User: The target is ribosome maturation factor RimM from an unclassified Prevotella, possibly just one domain of it: MITRGMLTPAGEFNKPHGIKGEISASFDPRVDVGALKCVVAEVNGLFVPFFIDAIRSRGADAVLLTIDGITDENEAKLLSRKPLYLLNGDAALAADDEDDGFYAEDLVGFSALDEDGAVIGKIAGVDSTTANVLFVIDRPDGSEALVPVADEFIDGIDPESATITLRLPDGLL
The starting design is a 66-residue minibinder: SPTLPYMERLRMIESGDPALEDIVREIRRRYPQFAGLLREYEAAIRAGDYTKAAIILANISYELRR

Predicted structure:
């Protein structure tokens, strides 16, 4: 089974295009769209591989995907407005390190742990609206925590388990 | 075909397509590495979780296509 730790966020599905099941999608600049063979989306809390049959350009900013087994607009709606993932090591991700990347956003969906291994919560997003970039963390009690994206607060990242360990000053939470 | 995508698998499961049993049998015979996933598939079918069953088969399709 595909797990979140096996995946790299790589763009988003937009909306269906036409009546034959094409769907518009936008990709991060580091993605070699011509090398795409398989994209992944979350369906009912599970990650599902979708195989690309064809790709065509839609202007400068998006592409139209033809996905194997998606043949009409209603089926394409399954993917509408979902995050688009690639499996780690996908050829479309090979060798391009883009400096405009959102490293912190690659960690959305990870479990956040303290240094003792206790669950702080899950990274729900990244707030970039201020000079200080923040992890938005959904805590188990339903509250929200904001933690600066900074090296002094990050003890470690484990992609295989989809976890980040945070080193937090006393009283920060 | 043992490599059909998620939407095709879901349609086969929901319609009770008789070809599905033959496909699962072929996967079990040819690819013993998926025996664990096929047990989960059968448990999902027994539970009526057809979305999960289709997702399991789509994951097998990915491994067979790579």
């Amino acid at each position: 089974m595909i797990t979140r730790g096996m995946l790299t966020p790589a763009g988003e599905f937009n909306k269906p295009h036409g009546i034959k099941g094409e769907i518009s999608a936008s990709f991060d600049p580091r993605v070699d769209v011509g090398a795409l063979k398989c994209v992944v989306a979350e369906v009912n809390g599970l990650f599902v591989p979708f195989f690309i049959d064809a790709i065509r350009s839609r202007g400068a900013d998006a592409v139209l995907l033809t996905i194997d087994g998606i043949t009409d607009e209603n089926e394409a709606k399954l993917l509408s407005r979902k995050p688009l993932y690639l499996l780690n090591g996908d050829a479309a991700l090979a060798a391009d390190d883009e400096d405009d990347g959102f490293y912190a956003e690659d960690l959305v969906g990870f479990s956040a742990l303290d240094e003792d291994g206790a669950v702080i919560g899950k990274i729900a997003g990244v707030d970039s609206t201020t000079a200080n970039v923040l992890f938005v963390i959904d805590r188990p009690d339903g509250s929200e925590a904001l933690v600066p994206v900074a090296d002094e607060f990050i003890d470690g990242i484990d992609p295989e388990s989809a976890t980040i360990t945070l080193r937090l000053p006393d009283g920060l939470l | 075909s043992p490599t059909l995508p998620y939407m095709e698998r879901l349609r086969m499961i929901e319609s009770g397509d008789p070809a599905l049993e033959d496909i699962v049998r072929e996967i079990r015979r040819r690819y013993p590495q998926f025996a664990g996933l096929l047990r989960e598939y059968e448990a999902a079918i027994r539970a009526g979780d057809y979305t999960k069953a289709a997702i399991i088969l789509a994951n097998i399709s990915y491994e067979l296509r790579r």
Where do they meet?

Expert: The binder's helix 4 lies across the target's strand residues L46, V48, P49 and F51 and reaches M1 and I2 at its N-terminus. Helix 1 and the loop before it meet the target's D68, G69, E75 and L78. All structures and binding outcomes here are computed predictions, not measurements.

User: The first round mutates the binder: R to N at position 11 and Y to L at position 62. R11 forms a salt bridge with target E75 and hydrogen-bonds to the G69 backbone; Y62 rests against target C38, P49, F51 and L87. How would you describe the impact on binding?

Expert: Strongly negative, the prediction says, with no reliable bound arrangement. Asparagine lacks arginine's charge and reach, and leucine covers less surface than tyrosine, so either could be responsible.

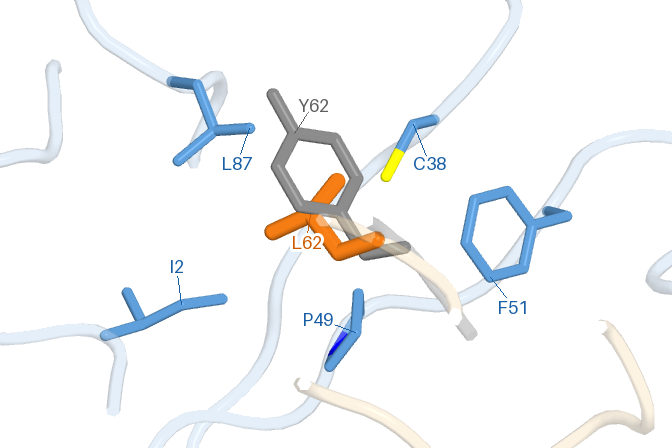
Y to L at position 62 near target C38, P49, F51 and L87, with the old side chain gray, the new one orange and target residues blue. Dashes in these pictures mark polar contacts in a single prediction; only those that persist from model to model count as bonds in the text.

User: Back on the starting design, what consequence do P to S at position 5 and M to F at position 7 have? P5 touches target F51 and D68; M7 touches G69 and E75.

Expert: Predicted binding becomes much weaker, and the binder's placement is uncertain. Serine may loosen the loop, or a rigid ring may not fit where flexible methionine does.

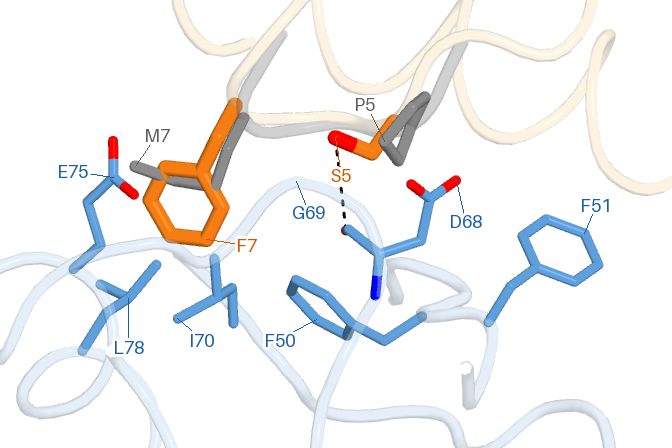
P to S at position 5 and M to F at position 7, near target F51, D68, G69 and E75.

User: What's the outcome of T to N at position 51 and R to V at position 65? Binder T51 meets target N44, while R65 lies against target F51 and pairs with D68.

Expert: A large predicted reduction, without a dependable model of the complex. Valine cannot form the salt bridge, a plausible cause, though asparagine may contribute.

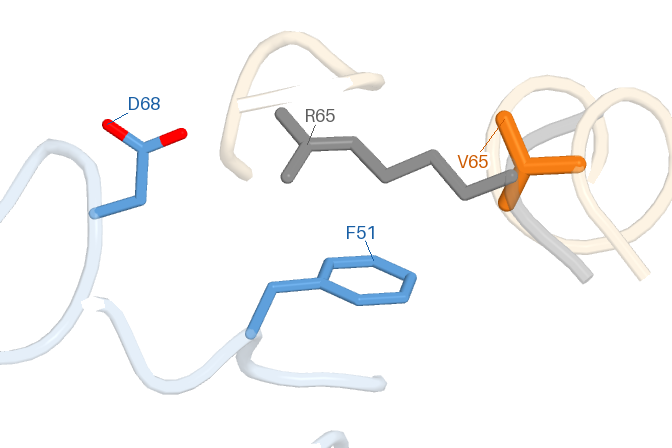
R to V at position 65, beside target F51 and D68.

User: Identify the impact of R to K at position 11 and E to K at position 40. R11 holds target G69 and E75; E40, in helix 3, has no lasting target contact.

Expert: Predicted binding strength decreases sharply, and no convincing complex emerges. Lysine keeps the charge but may not bridge both partners as arginine's broad tip does. The charge reversal at 40 could also matter.

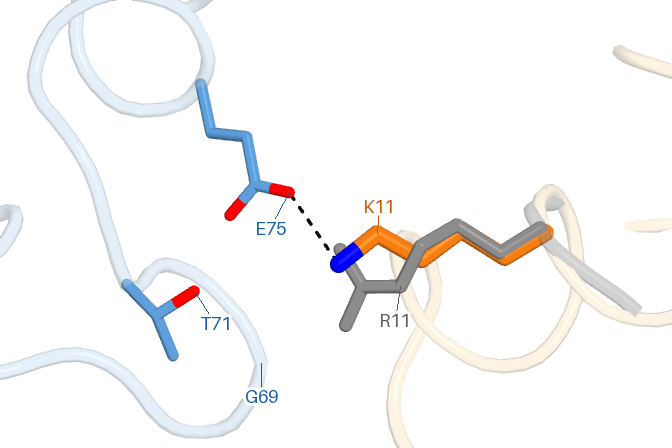
R to K at position 11, near target G69, T71 and E75.

User: How would you describe T to W at position 3 with P to R at position 5? T3 makes no regular target contact; P5 sits against target F51 and D68.

Expert: Very negative, most likely; the binder finds no clear position. Arginine might seem suited to target D68, but losing proline's rigidity or adding bulk to this loop may cost more.

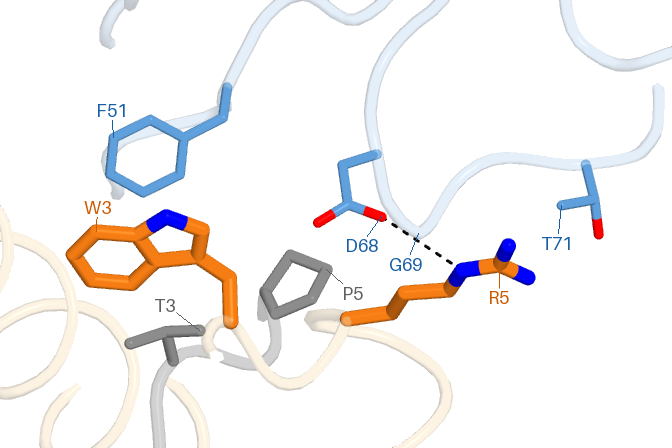
T to W at position 3 and P to R at position 5, near target F51, D68 and G69.

User: What follows from E to K at position 40 and R to Q at position 65? E40 is off the interface, and R65 engages target F51 and D68.

Expert: Binding is expected to become far weaker, with no trustworthy docking. Glutamine, like valine, removes the charge facing D68, although lysine at 40 again clouds the attribution.

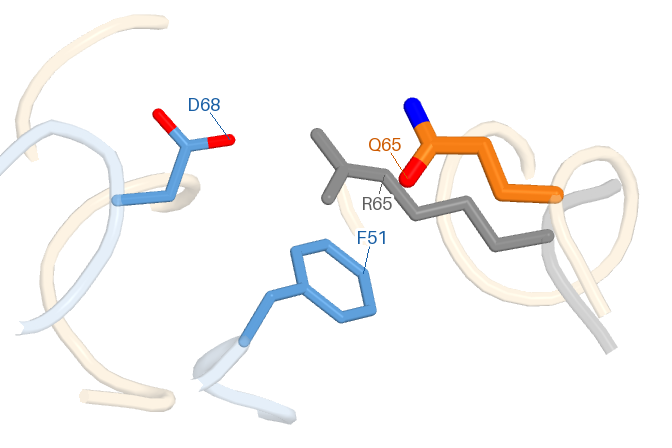
R to Q at position 65, laid onto the earlier design's pose beside target F51 and D68.

User: What's the outcome of M to F at position 7 and S to D at position 61? M7 contacts target G69 and E75, and S61 contacts F51.

Expert: A steep computed reduction, leaving the binding mode unresolved. The ring may crowd position 7, and aspartate probably makes a poor neighbor for the target's nonpolar F51.

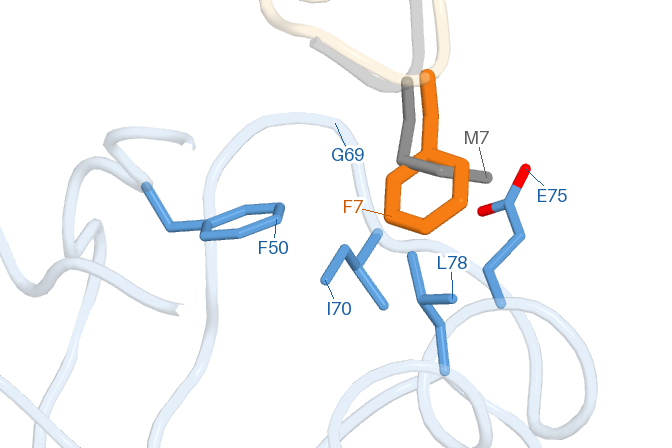
M to F at position 7, near target G69, I70 and E75.

User: Identify the impact of M to Y at position 7 and N to F at position 59. M7 lies by target G69 and E75; N59 touches M1 and I2 and hydrogen-bonds to the I2 backbone.

Expert: Modelled binding strength falls a long way, with no settled complex. Phenylalanine's side chain cannot make that hydrogen bond, and tyrosine may be too bulky at 7.

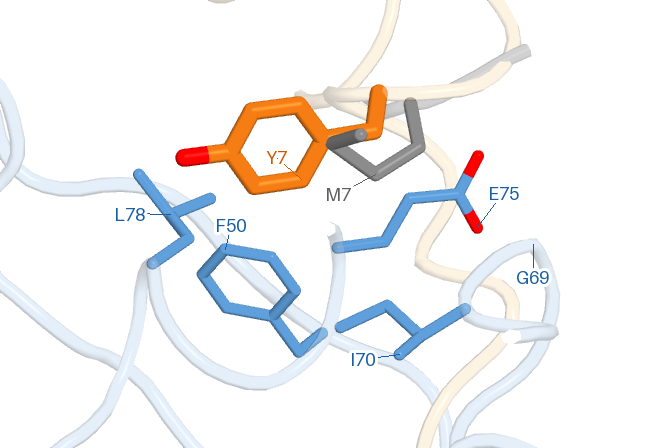
M to Y at position 7, laid onto the earlier design's pose near target G69, I70 and E75.

User: How about P to V at position 5 and Y to L at position 62? P5 meets target F51 and D68; Y62 covers C38, P49, F51 and L87.

Expert: Strongly negative, most likely, and the model cannot place the binder reliably. Both replacements are hydrophobic, which suggests that shape matters at one or both positions.

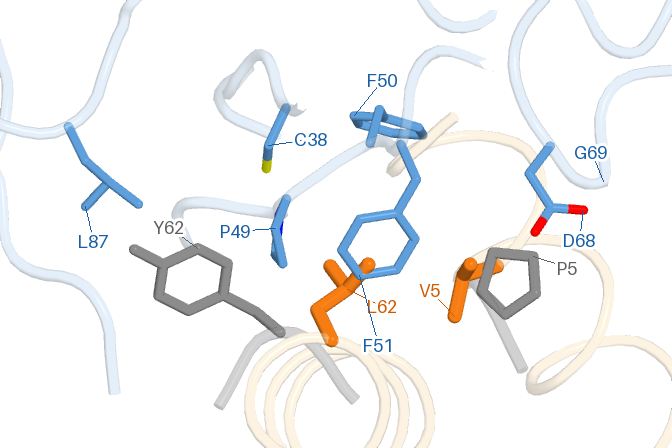
P to V at position 5 and Y to L at position 62, laid onto the earlier design's pose near target P49, F51, D68 and L87.

User: What consequence do E to G at position 8 and K to R at position 52 have? E8 only grazes target G69; K52 leans on L46.

Expert: Predicted binding becomes much weaker, with no credible bound structure. These modest contacts don't explain it, though glycine may destabilize helix 1.

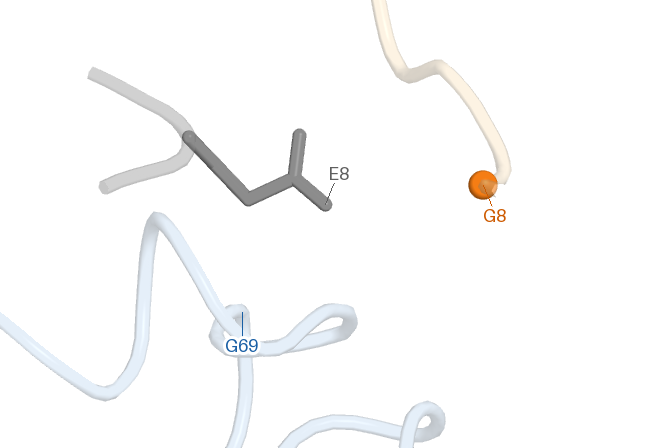
E to G at position 8, laid onto the earlier design's pose near target G69.

User: What's the outcome of I to V at position 23 and T to I at position 51? I23, in helix 2, has no steady target contact; T51 touches target N44.

Expert: A predicted improvement, so both mutations carry forward into the best design so far. V23 stays off the interface, and I51 still meets N44. Isoleucine may offer more packing surface than threonine or asparagine, but the contacts don't show which mutation helps.

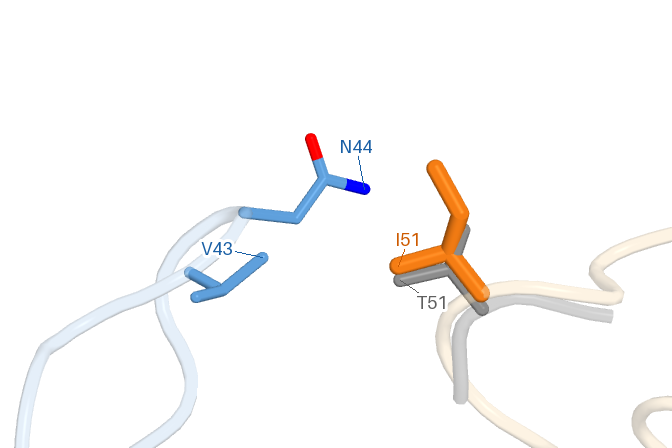
T to I at position 51, beside target V43 and N44.

User: On that design, identify the impact of R to Y at position 9 and Y to W at position 62. R9 has no consistent target partner; Y62 contacts target C38, P49, F51 and L87.

Expert: Predicted binding strength increases greatly, and both mutations join the best design so far. W62 keeps target P49, F51 and L87, gives up C38, and gains I2 and M6. Its larger ring system probably covers this hydrophobic patch more fully. Y9 makes no steady contact, but could help indirectly.

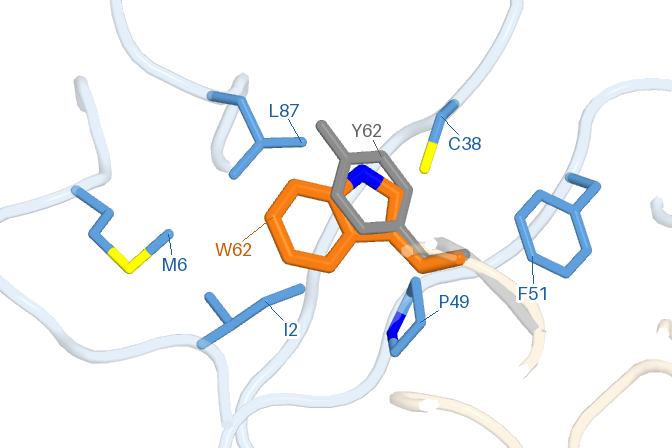
Y to W at position 62, among target I2, M6, C38, P49, F51 and L87.

User: From there, how would you describe I to F at position 55 and S to V at position 61? I55 nestles against target V43, L46 and V48; S61 adjoins F51.

Expert: Very negative, most likely, against the best design so far, and the bound geometry is uncertain. Both mutations add bulk where space may be tight. Neither aspartate nor valine at 61 has fared well, so size may matter there.

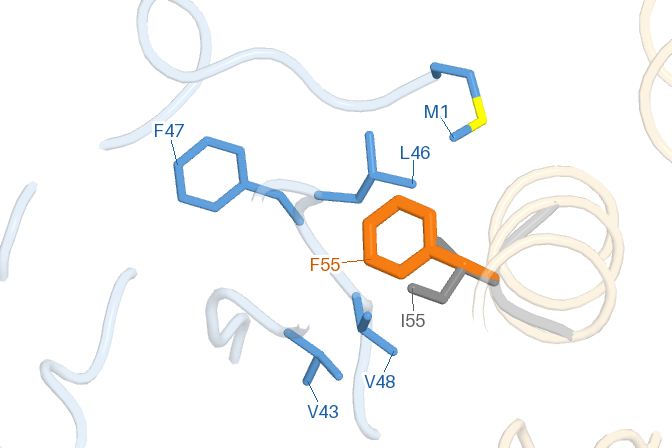
I to F at position 55, laid onto the earlier design's pose near target V43, L46 and V48.

User: What consequence do L to I at position 37 and W to F at position 62 have? L37 touches target M1; W62 spans I2, M6, P49, F51 and L87.

Expert: Predicted binding becomes weaker, so neither is kept. I37 still meets M1, and binder P5 picks up target G69. F62 retains its partners except M6, which suggests that tryptophan's reach matters, although the mutation at 37 may share the cost.

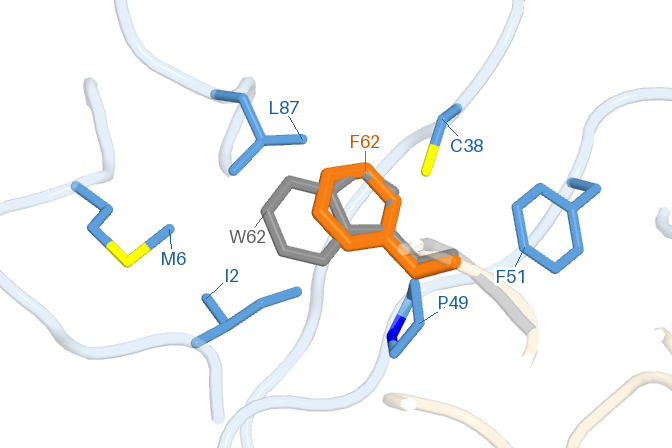
W to F at position 62, among target I2, M6, P49, F51 and L87.

User: What's the outcome of Y to S at position 6 and N to F at position 59? Binder Y6 rests on target V48, F50 and L78; N59 touches M1 and hydrogen-bonds to the backbones of I2 and F47.

Expert: A large predicted reduction from the best design so far, with no well-defined complex. Serine gives up aromatic packing and phenylalanine gives up side-chain hydrogen bonding; either loss could suffice.

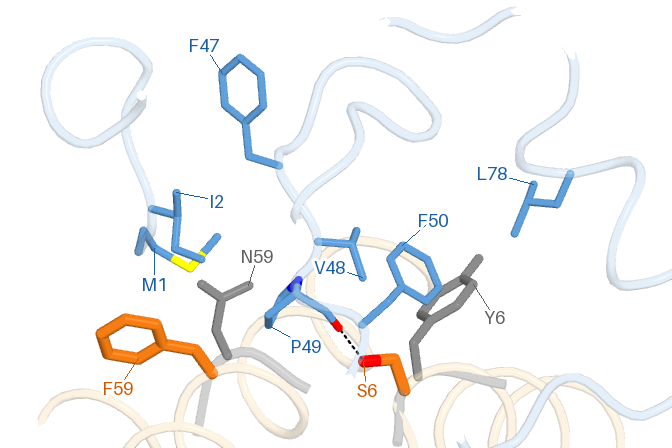
Y to S at position 6 and N to F at position 59, near target I2, F47, V48, F50 and L78.

User: Identify the impact of N to K at position 59 and R to M at position 65. N59 bonds to the target backbone at I2 and F47; R65 contacts F51 and D68.

Expert: Computed binding strength decreases heavily, and placement is unreliable, so the best design so far stands. Lysine probably cannot reproduce asparagine's compact hydrogen bonding, and methionine has no charge for D68.

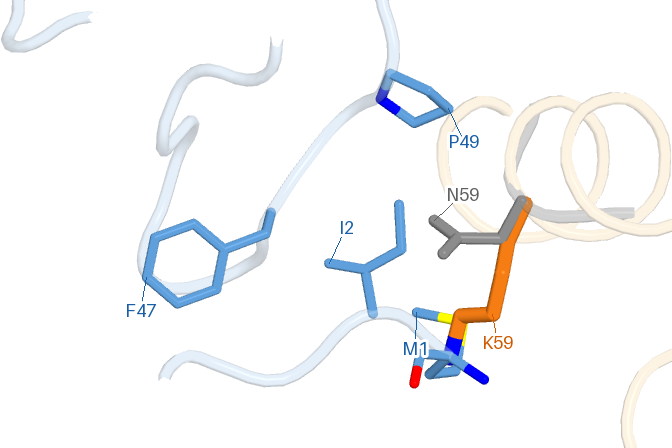
N to K at position 59, laid onto the earlier design's pose near target M1, I2 and F47.

User: Which design comes out best overall?

Expert: The one carrying R to Y at position 9, I to V at position 23, T to I at position 51 and Y to W at position 62. It has a confidently modelled interface and is predicted to bind far better than the start.
Its sequence: SPTLPYMEYLRMIESGDPALEDVVREIRRRYPQFAGLLREYEAAIRAGDYIKAAIILANISWELRR

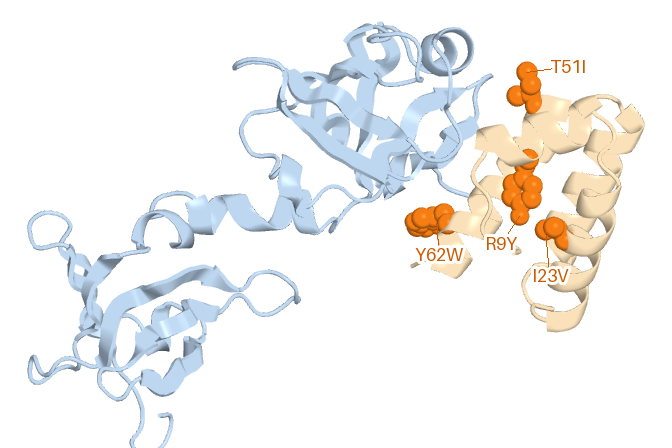
The whole final complex, with the target pale blue, the binder pale orange and side chains that differ from the start as orange spheres.

User: What does this target want from a binder?

Expert: The predictions favor hydrophobic coverage held in place by specific polar contacts. On the binder, that means tryptophan at 62 for target I2, M6, P49, F51 and L87; an aromatic at 6 for V48, F50 and L78; and isoleucine at 55 for V43, L46 and V48 and at 51 beside N44. The favored polar anchors are arginine at 11 for E75 and the G69 backbone, arginine at 65 for D68, and asparagine at 59 for the I2 and F47 backbones.

They also favor keeping proline at 5, flexible methionine at 7 and small serine at 61. Avoid replacing the polar anchors, shrinking 6 or 62, or putting rings at 7, 55 or 59. Because every round pairs two mutations, each single-position preference remains an inference.